# Mutating a nanobody against YlbF

The target is the cell fate regulator YlbF (YheA/YmcA/DUF963 family) from Oscillospiraceae.

Target sequence: MNVIELTRQLGKAIQEDERYKKYEAACALNDTDTEIQNEIGKFNQMRQDLSVEMRKPDKDADRLTTLDHDIKELYEKIMAMPKMVEYNEAKADIDALMKSVYYILQQSANGEDPETCPAQAPSGCSGSCSTCGGCG

Starting nanobody, numbered sequentially: QVKLEESGGGLVQAGRSLRLSCAASEHTFSSYSTGWFRQAPGKERESVAVISRRNGRASYADSVKGRFTISRDNAKKTLYLQMNSLKPEDTAVYYCAAIPSDPFGERSWGQGTQVTVSS

Co-folded model of the target and the binder:
């Protein structure tokens, strides 16, 4: 079996993983929740209102402060909604899985033994570290 | 780029039906959840109905539950909104939307189709 065929099998295994299934279910719940969608619309409208006010030559400092506060408060409200909490937890789990998959593949391409290399970059990788090979 | 084209709007008497269609690009329809939003004059755009790409389930605004049905034909890359028992308050521009996987991500919109319900 060649590299491409094995990679297609890996893709299938990812889609069968419980982390992937949980993430897909959480996305579906958020996409179809009309309350969440309308609250995001309010949030985006307030951000636009703030941007418009900031560009005015006679901008109102009290209005800018109120909008900034209300935007932050609405963001926290949305992020605390149960379906958003579940989404963020599921996203973190699938992101961690994918990070490990990418790291093993990258180490293999760099000549490391895929059977024994760590599934995660070592602690202390700073994002510009050439020895980490992909810490970002 | 995501492109969406709505059709099927028009003038219709209260109590009657319309079916809206939204044609999408091939990639967009397979990769996004999709829905219908509407904007009446002087009002904010609001969600009407959304169908999940992921599990095919639909959700509806309370004001349209039992009257509207959203459906999707993946082979034709077409989203439908069957609107029954239309009321004057359903008068709006109806927009087809592609909803990204990031909840705060930018939605893609069609140009809209006018629905006018006369009393």
């Amino acid at each position: 079996m060649n590299v491409i065929e094995l990679t297609r099998q890996l893709g299938k295994a990812i889609q069968e993983d419980e982390r992937y299934k949980k993430y897909e279910a959480a996305c579906a719940l958020n996409d179809t929740d009309t309350e969440i969608q309308n609250e995001i619309g309010k949030f985006n409208q307030m951000r636009q209102d703030l941007s418009v006010e900031m560009r005015k030559p006679d901008k109102d400092a009290d209005r800018l402060t109120t909008l900034d506060h209300d935007i932050k408060e609405l963001y926290e409200k949305i992020m605390a909604m149960p379906k958003m909490v579940e989404y963020n937890e599921a996203k973190a789990d699938i992101d961690a899985l994918m990070k490990s998959v990418y790291y093993i593949l990258q180490q293999s391409a760099n000549g490391e033994d895929p059977e024994t290399c760590p599934a995660q970059a070592p602690s202390g990788c700073s994002g510009s570290c050439s020895t980490c090979g992909g810490c970002g | 780029q995501v492109k969406l084209e709505e059709s099927g709007g028009g003038l219709v008497q209260a109590g009657r039906s319309l079916r809206l269609s939204c044609a999408a690009s091939e990639h967009t329809f397979s990769s996004y959840s999709t829905g219908w939003f509407r904007q009446a004059p002087g009002k904010e755009r609001e969600s009407v109905a959304v169908i999940s790409r992921r599990n095919g389930r639909a959700s509806y605004a309370d004001s349209v539950k039992g009257r509207f049905t959203i459906s999707r034909d993946n082979a034709k890359k077409t989203l439908y909104l069957q609107m029954n028992s239309l009321k004057p308050e359903d008068t709006a521009v109806y927009y087809c939307a592609a909803i990204p996987s990031d909840p705060f991500g930018e939605r893609s919109w069609g140009q809209g189709t006018q629905v006018t319900v006369s009393s």

All structures and outcomes here are computed predictions; no binding has been measured.

1. Binder R57, in CDR2, only grazes target T32. Can R57I be regarded as beneficial for binding?

Prediction: No, it is inconsequential. Isoleucine also just grazes T32, suggesting that the position matters little in this pose. The starting nanobody remains the working design.

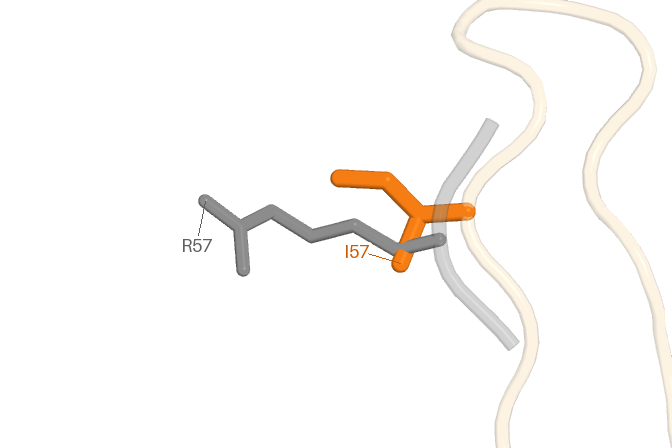
R57I, with the old side chain gray and the new orange; target residues, blue in close-ups, are too distant to appear. Here and below, any dashes link polar atoms that lie close in one sampled model; the text counts only contacts that most of the models share.

2. In CDR3, I99 brushes target D31, while F104 rests against target F43, Y75, I78 and M79. If the working design acquires I99H and F104I, which way does binding move?

Prediction: Downward, most likely, and both are dropped. No reliable pose emerges, so contacts cannot explain the decline, though removing a ring from a hydrophobic patch is a plausible cause.

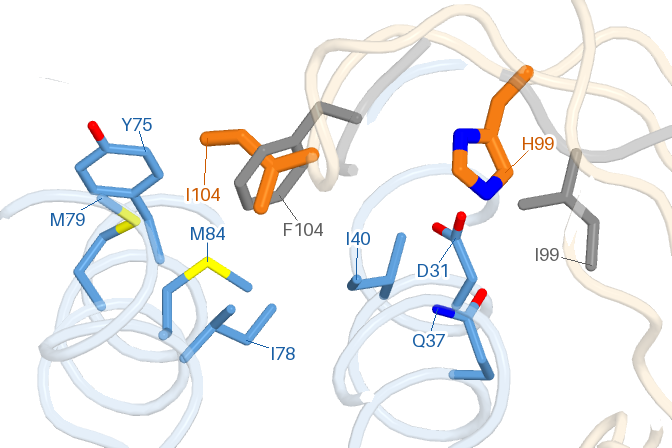
F104I and I99H with target D31, Q37, Y75, I78 and M79.

3. S33, in CDR1, hydrogen-bonds to target D31, and binder F104 occupies the hydrophobic patch. Is there any binding benefit from S33R with F104W?

Prediction: No benefit, no harm; neither is kept. R33 forms a salt bridge with D31, and W104 retains the patch while adding target I40 and a backbone hydrogen bond to target N44. The pose shifts and binder R54 loses target E24, so gains and losses may cancel.

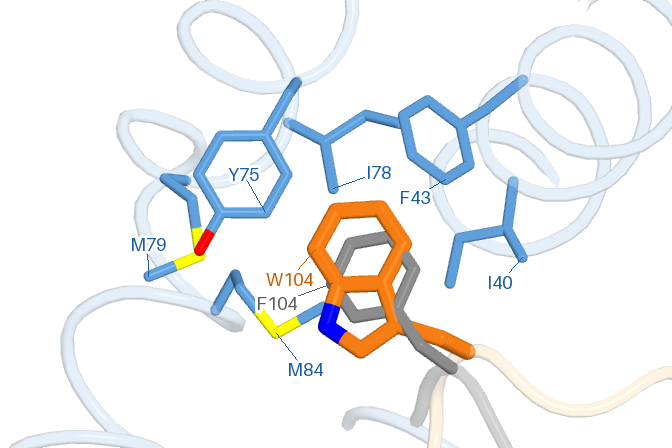
F104W with target I40, F43, Y75, I78, M79 and M84.

4. Binder S33 bonds to target D31, binder R53 has no steady partner, and binder R57 grazes target T32. Would S33T, R53G and R57Y make the complex more or less stable?

Prediction: About equally stable, so the working design stands. T33 touches D31 without the hydrogen bond, while Y57 lies against T32. The added packing may offset the lost bond.

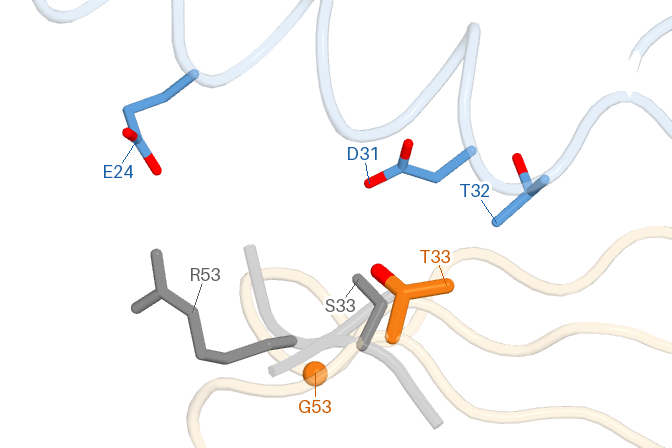
S33T and R53G with target E24, D31 and T32.

5. In CDR3, S101 skims target Y87 and D102 makes no lasting contact. Can S101E with D102H be considered beneficial?

Prediction: No, the pair is detrimental and is discarded. The nanobody cannot be placed with confidence, leaving the cause unresolved.

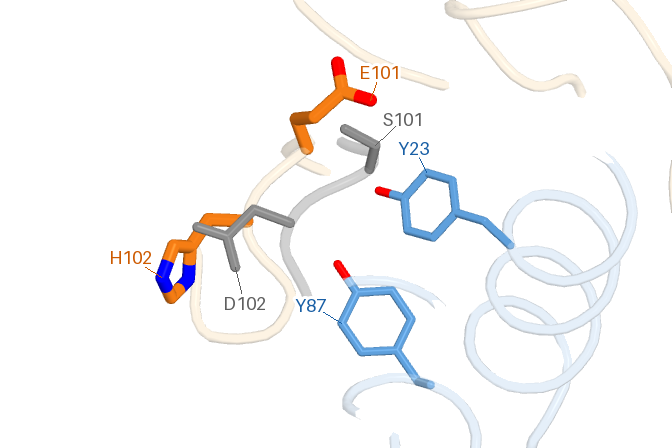
S101E and D102H with target Y23 and Y87.

6. P103, in CDR3, sits against target M84 and Y87. Which direction would binding move with P103V?

Prediction: Probably nowhere, and proline stays. Valine keeps both partners, so either small nonpolar side chain seems adequate. A new backbone hydrogen bond from binder G105 to target N44 brings no evident gain.

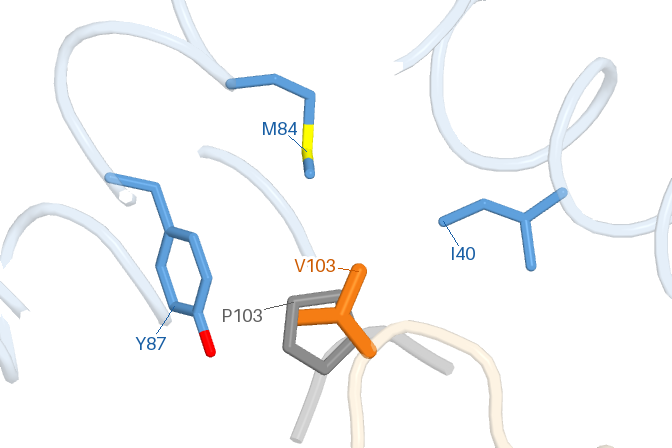
P103V with target I40, M84 and Y87.

7. R54, in CDR2, contacts target C27 and forms a salt bridge with target E24. Does R54V offer any binding benefit?

Prediction: Yes, a predicted benefit, and this variant becomes the working design. V54 nestles against target E24 and A28, and binder R53 now bridges to E24. A compact side chain may fit this helix surface better while its neighbor supplies the charge pairing.

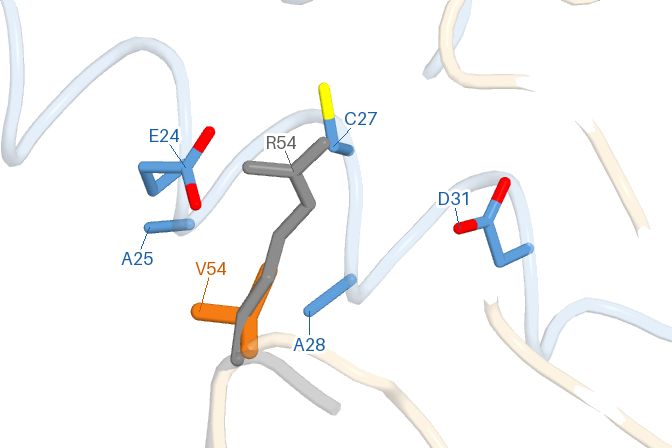
R54V with target E24, A25, C27, A28 and D31.

8. Binder R53 holds that salt bridge, and P100, in CDR3, lightly touches target D31. Would the complex be more or less stable with R53Y and P100F?

Prediction: Far less stable, so neither is carried forward. Y53 only brushes target E24 and D31, and F100 hardly reaches target D31 and Q37. The variant appears to trade a charge pair for rings with little to pack against, though either mutation could dominate.

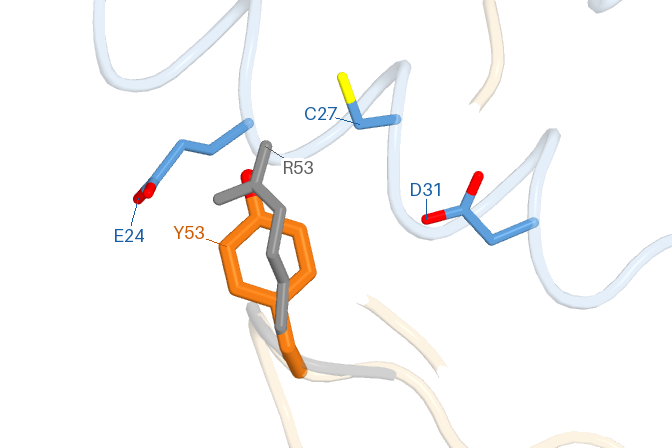
R53Y with target E24, C27 and D31.

9. Binder I99 now leans on target Q37, while binder P100 skims target D31. Can I99N with P100H be regarded as beneficial?

Prediction: No, it is strongly detrimental, and the working design is unchanged. There is no dependable pose to interpret. Losing hydrophobic packing or proline's restraint on the loop could be responsible.

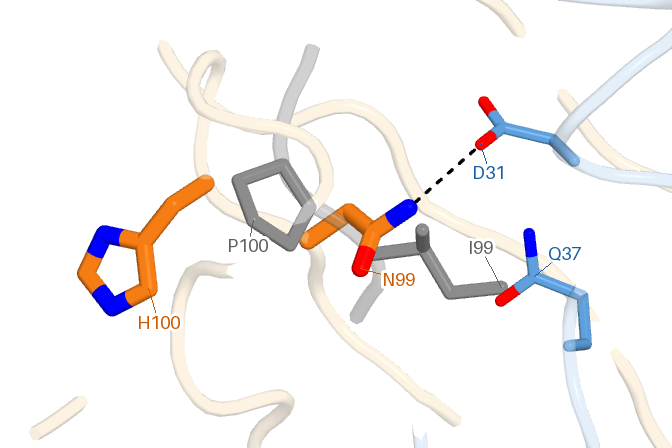
I99N and P100H with target D31 and Q37.

10. S52, in CDR2, grazes target A28 and T32; binder S101 grazes target Y23, C27 and Y87; binder F104 fills the hydrophobic patch. Where would S52G, S101L and F104L take binding?

Prediction: Sharply downward, most likely; all are dropped. In a shifted pose, G52 has no steady contact and L101 only skims Y87. L104 reaches target I40, N44, Y75 and I78 but loses F43 and M79, suggesting that leucine covers the patch less well than a ring.

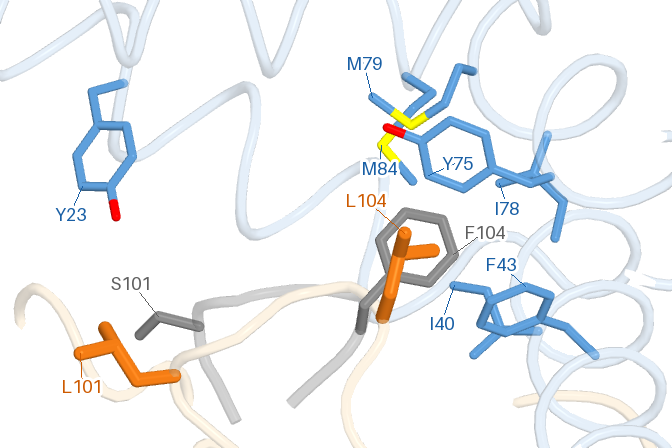
F104L and S101L with target Y23, I40, F43, Y75, I78 and M79.

11. In CDR2, N55 brushes target A28 and R57 brushes target T32, while binder I99 rests on target Q37. Is there any benefit from N55L, R57I and I99L?

Prediction: Yes, binding is expected to improve, and all three enter the working design. The nanobody repositions, with L55 against target Y20, K21 and E24 and making a backbone hydrogen bond to E24. I57 meets target E24 and A25, and L99 meets target D31, which binder S33 releases. Burying nonpolar side chains against the tyrosine ring and the carbon stems of charged residues may explain the gain. No single mutation can take credit, and R57I alone was neutral earlier.

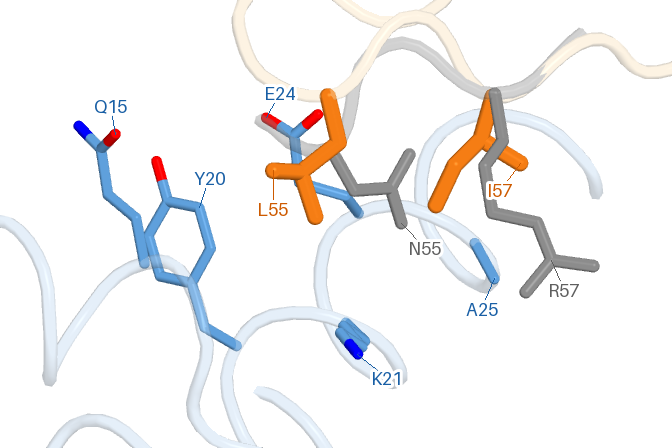
N55L and R57I, the old binder overlaid on the new pose, with target Q15, Y20, K21, E24 and A25.

12. Binder S52 now hydrogen-bonds to target E24, and binder L55 covers target Y20, K21 and E24. Binder F104 spans its patch plus target I40, with a backbone bond to target N44. Would S52P, L55P and F104P raise or lower the stability of the complex?

Prediction: They lower it greatly and are discarded. The pose changes: P52 touches target A28 and T32 instead of E24, L55's contacts vanish, and P104 keeps only target I40, F43 and Y75. Proline's short reach and inability to donate hydrogen bonds probably contribute.

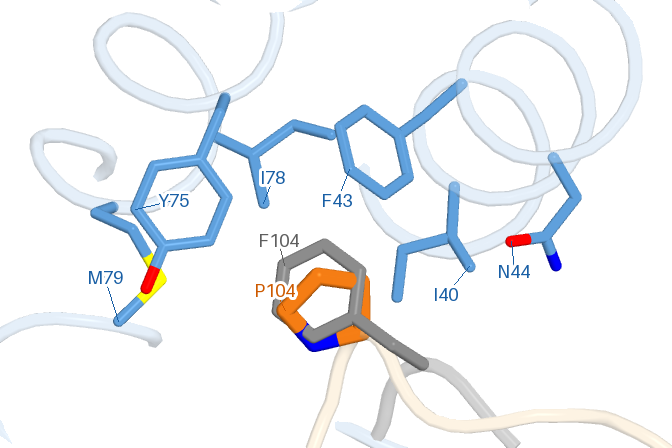
F104P with target I40, F43, N44, Y75, I78 and M79.

13. Binder S52 bonds to target E24, and R107, in CDR3, scarcely reaches target Q37. Can S52T with R107K be counted as beneficial?

Prediction: Yes, it is beneficial, and both join the working design. T52 keeps the hydrogen bond and adds packing against target E24 and A28, plausibly through its extra methyl group. K107 hydrogen-bonds to Q37, and framework E46 and S47 gain contacts with target T34. Either mutation or both may drive the gain.

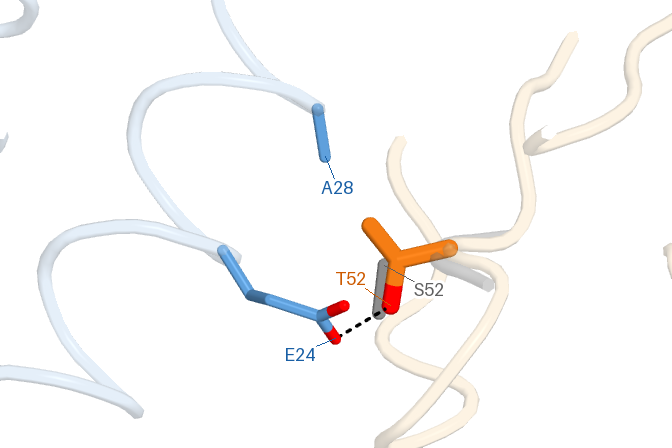
S52T with target E24 and A28.

14. Binder S101 lies at the fringe of target Y23 and Y87. If the working design acquires S101D, which way does binding move?

Prediction: It probably stays flat, and serine is retained. Aspartate remains just as peripheral. Binder F104 loses contact with target M84 at no apparent cost.

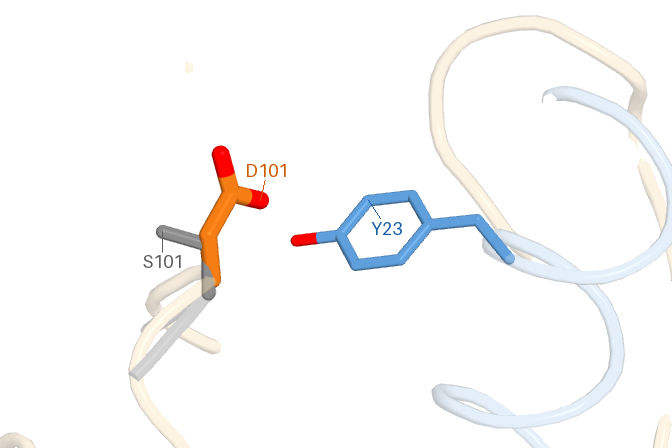
S101D with target Y23.

15. Binder V54 now contacts target Q15 and Y20, with a backbone bond to E24. Binder I57 rests on target E24 and A25, and binder K107 bonds to target Q37. Is there any benefit from V54R, I57M and K107L?

Prediction: None; the set is a major liability and is dropped. R54 bonds to Y20 and forms a salt bridge with E24, but the pose shifts, M57 moves to target A28, and L107 has no steady partner. Framework contacts with target D31, T34 and N38 also disappear, and together these losses probably outweigh the salt bridge.

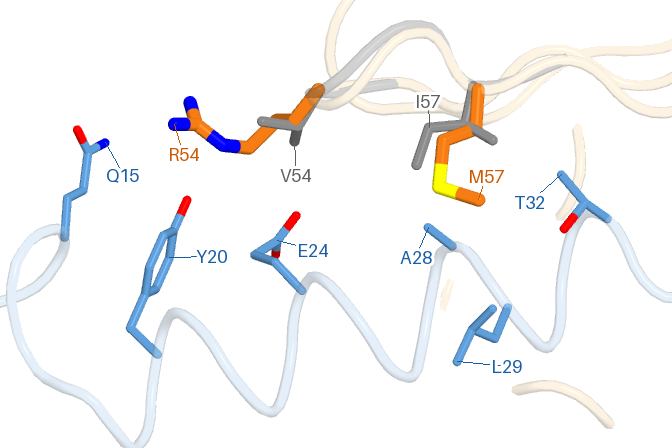
V54R and I57M, the old binder overlaid on the new pose, with target Q15, Y20, E24 and A28.

The best design overall is variant 13, carrying S52T, R54V, N55L, R57I, I99L and R107K. It is predicted to bind far better than the start, with a confidently modelled interface.

Final sequence: QVKLEESGGGLVQAGRSLRLSCAASEHTFSSYSTGWFRQAPGKERESVAVITRVLGIASYADSVKGRFTISRDNAKKTLYLQMNSLKPEDTAVYYCAALPSDPFGEKSWGQGTQVTVSS

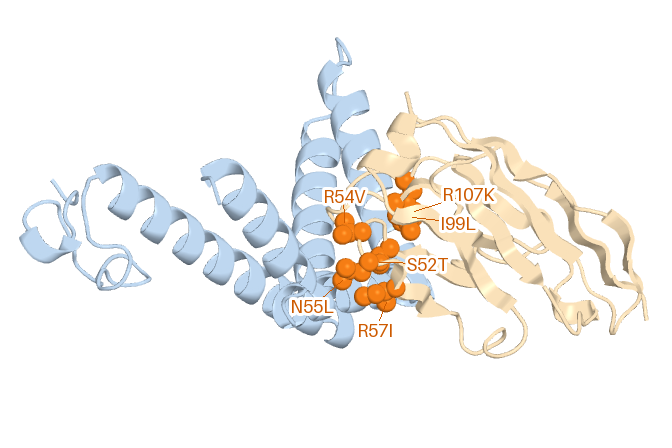
The final complex, with the target pale blue, the binder pale orange and mutated side chains as orange spheres.

Against this target, the predictions favor an aromatic residue at binder position 104, covering target I40, F43, Y75, I78 and M79, beside proline or valine at 103 for target M84 and Y87. In CDR2, they favor aliphatic residues at 54, 55 and 57 along the helical surface around target Y20 to A25, and a small hydroxyl side chain at 52 for target E24. Binder L99 against target D31, binder K107 bonding to target Q37, and framework E44, E46 and S47 support the preferred pose.

The predictions disfavor combinations that remove the ring at binder 104, put polar residues at 99, replace P100 with an aromatic residue, or introduce prolines at 52 and 55, although none of these changes is tested alone. They also favor valine over arginine at 54, despite the salt bridge arginine offers.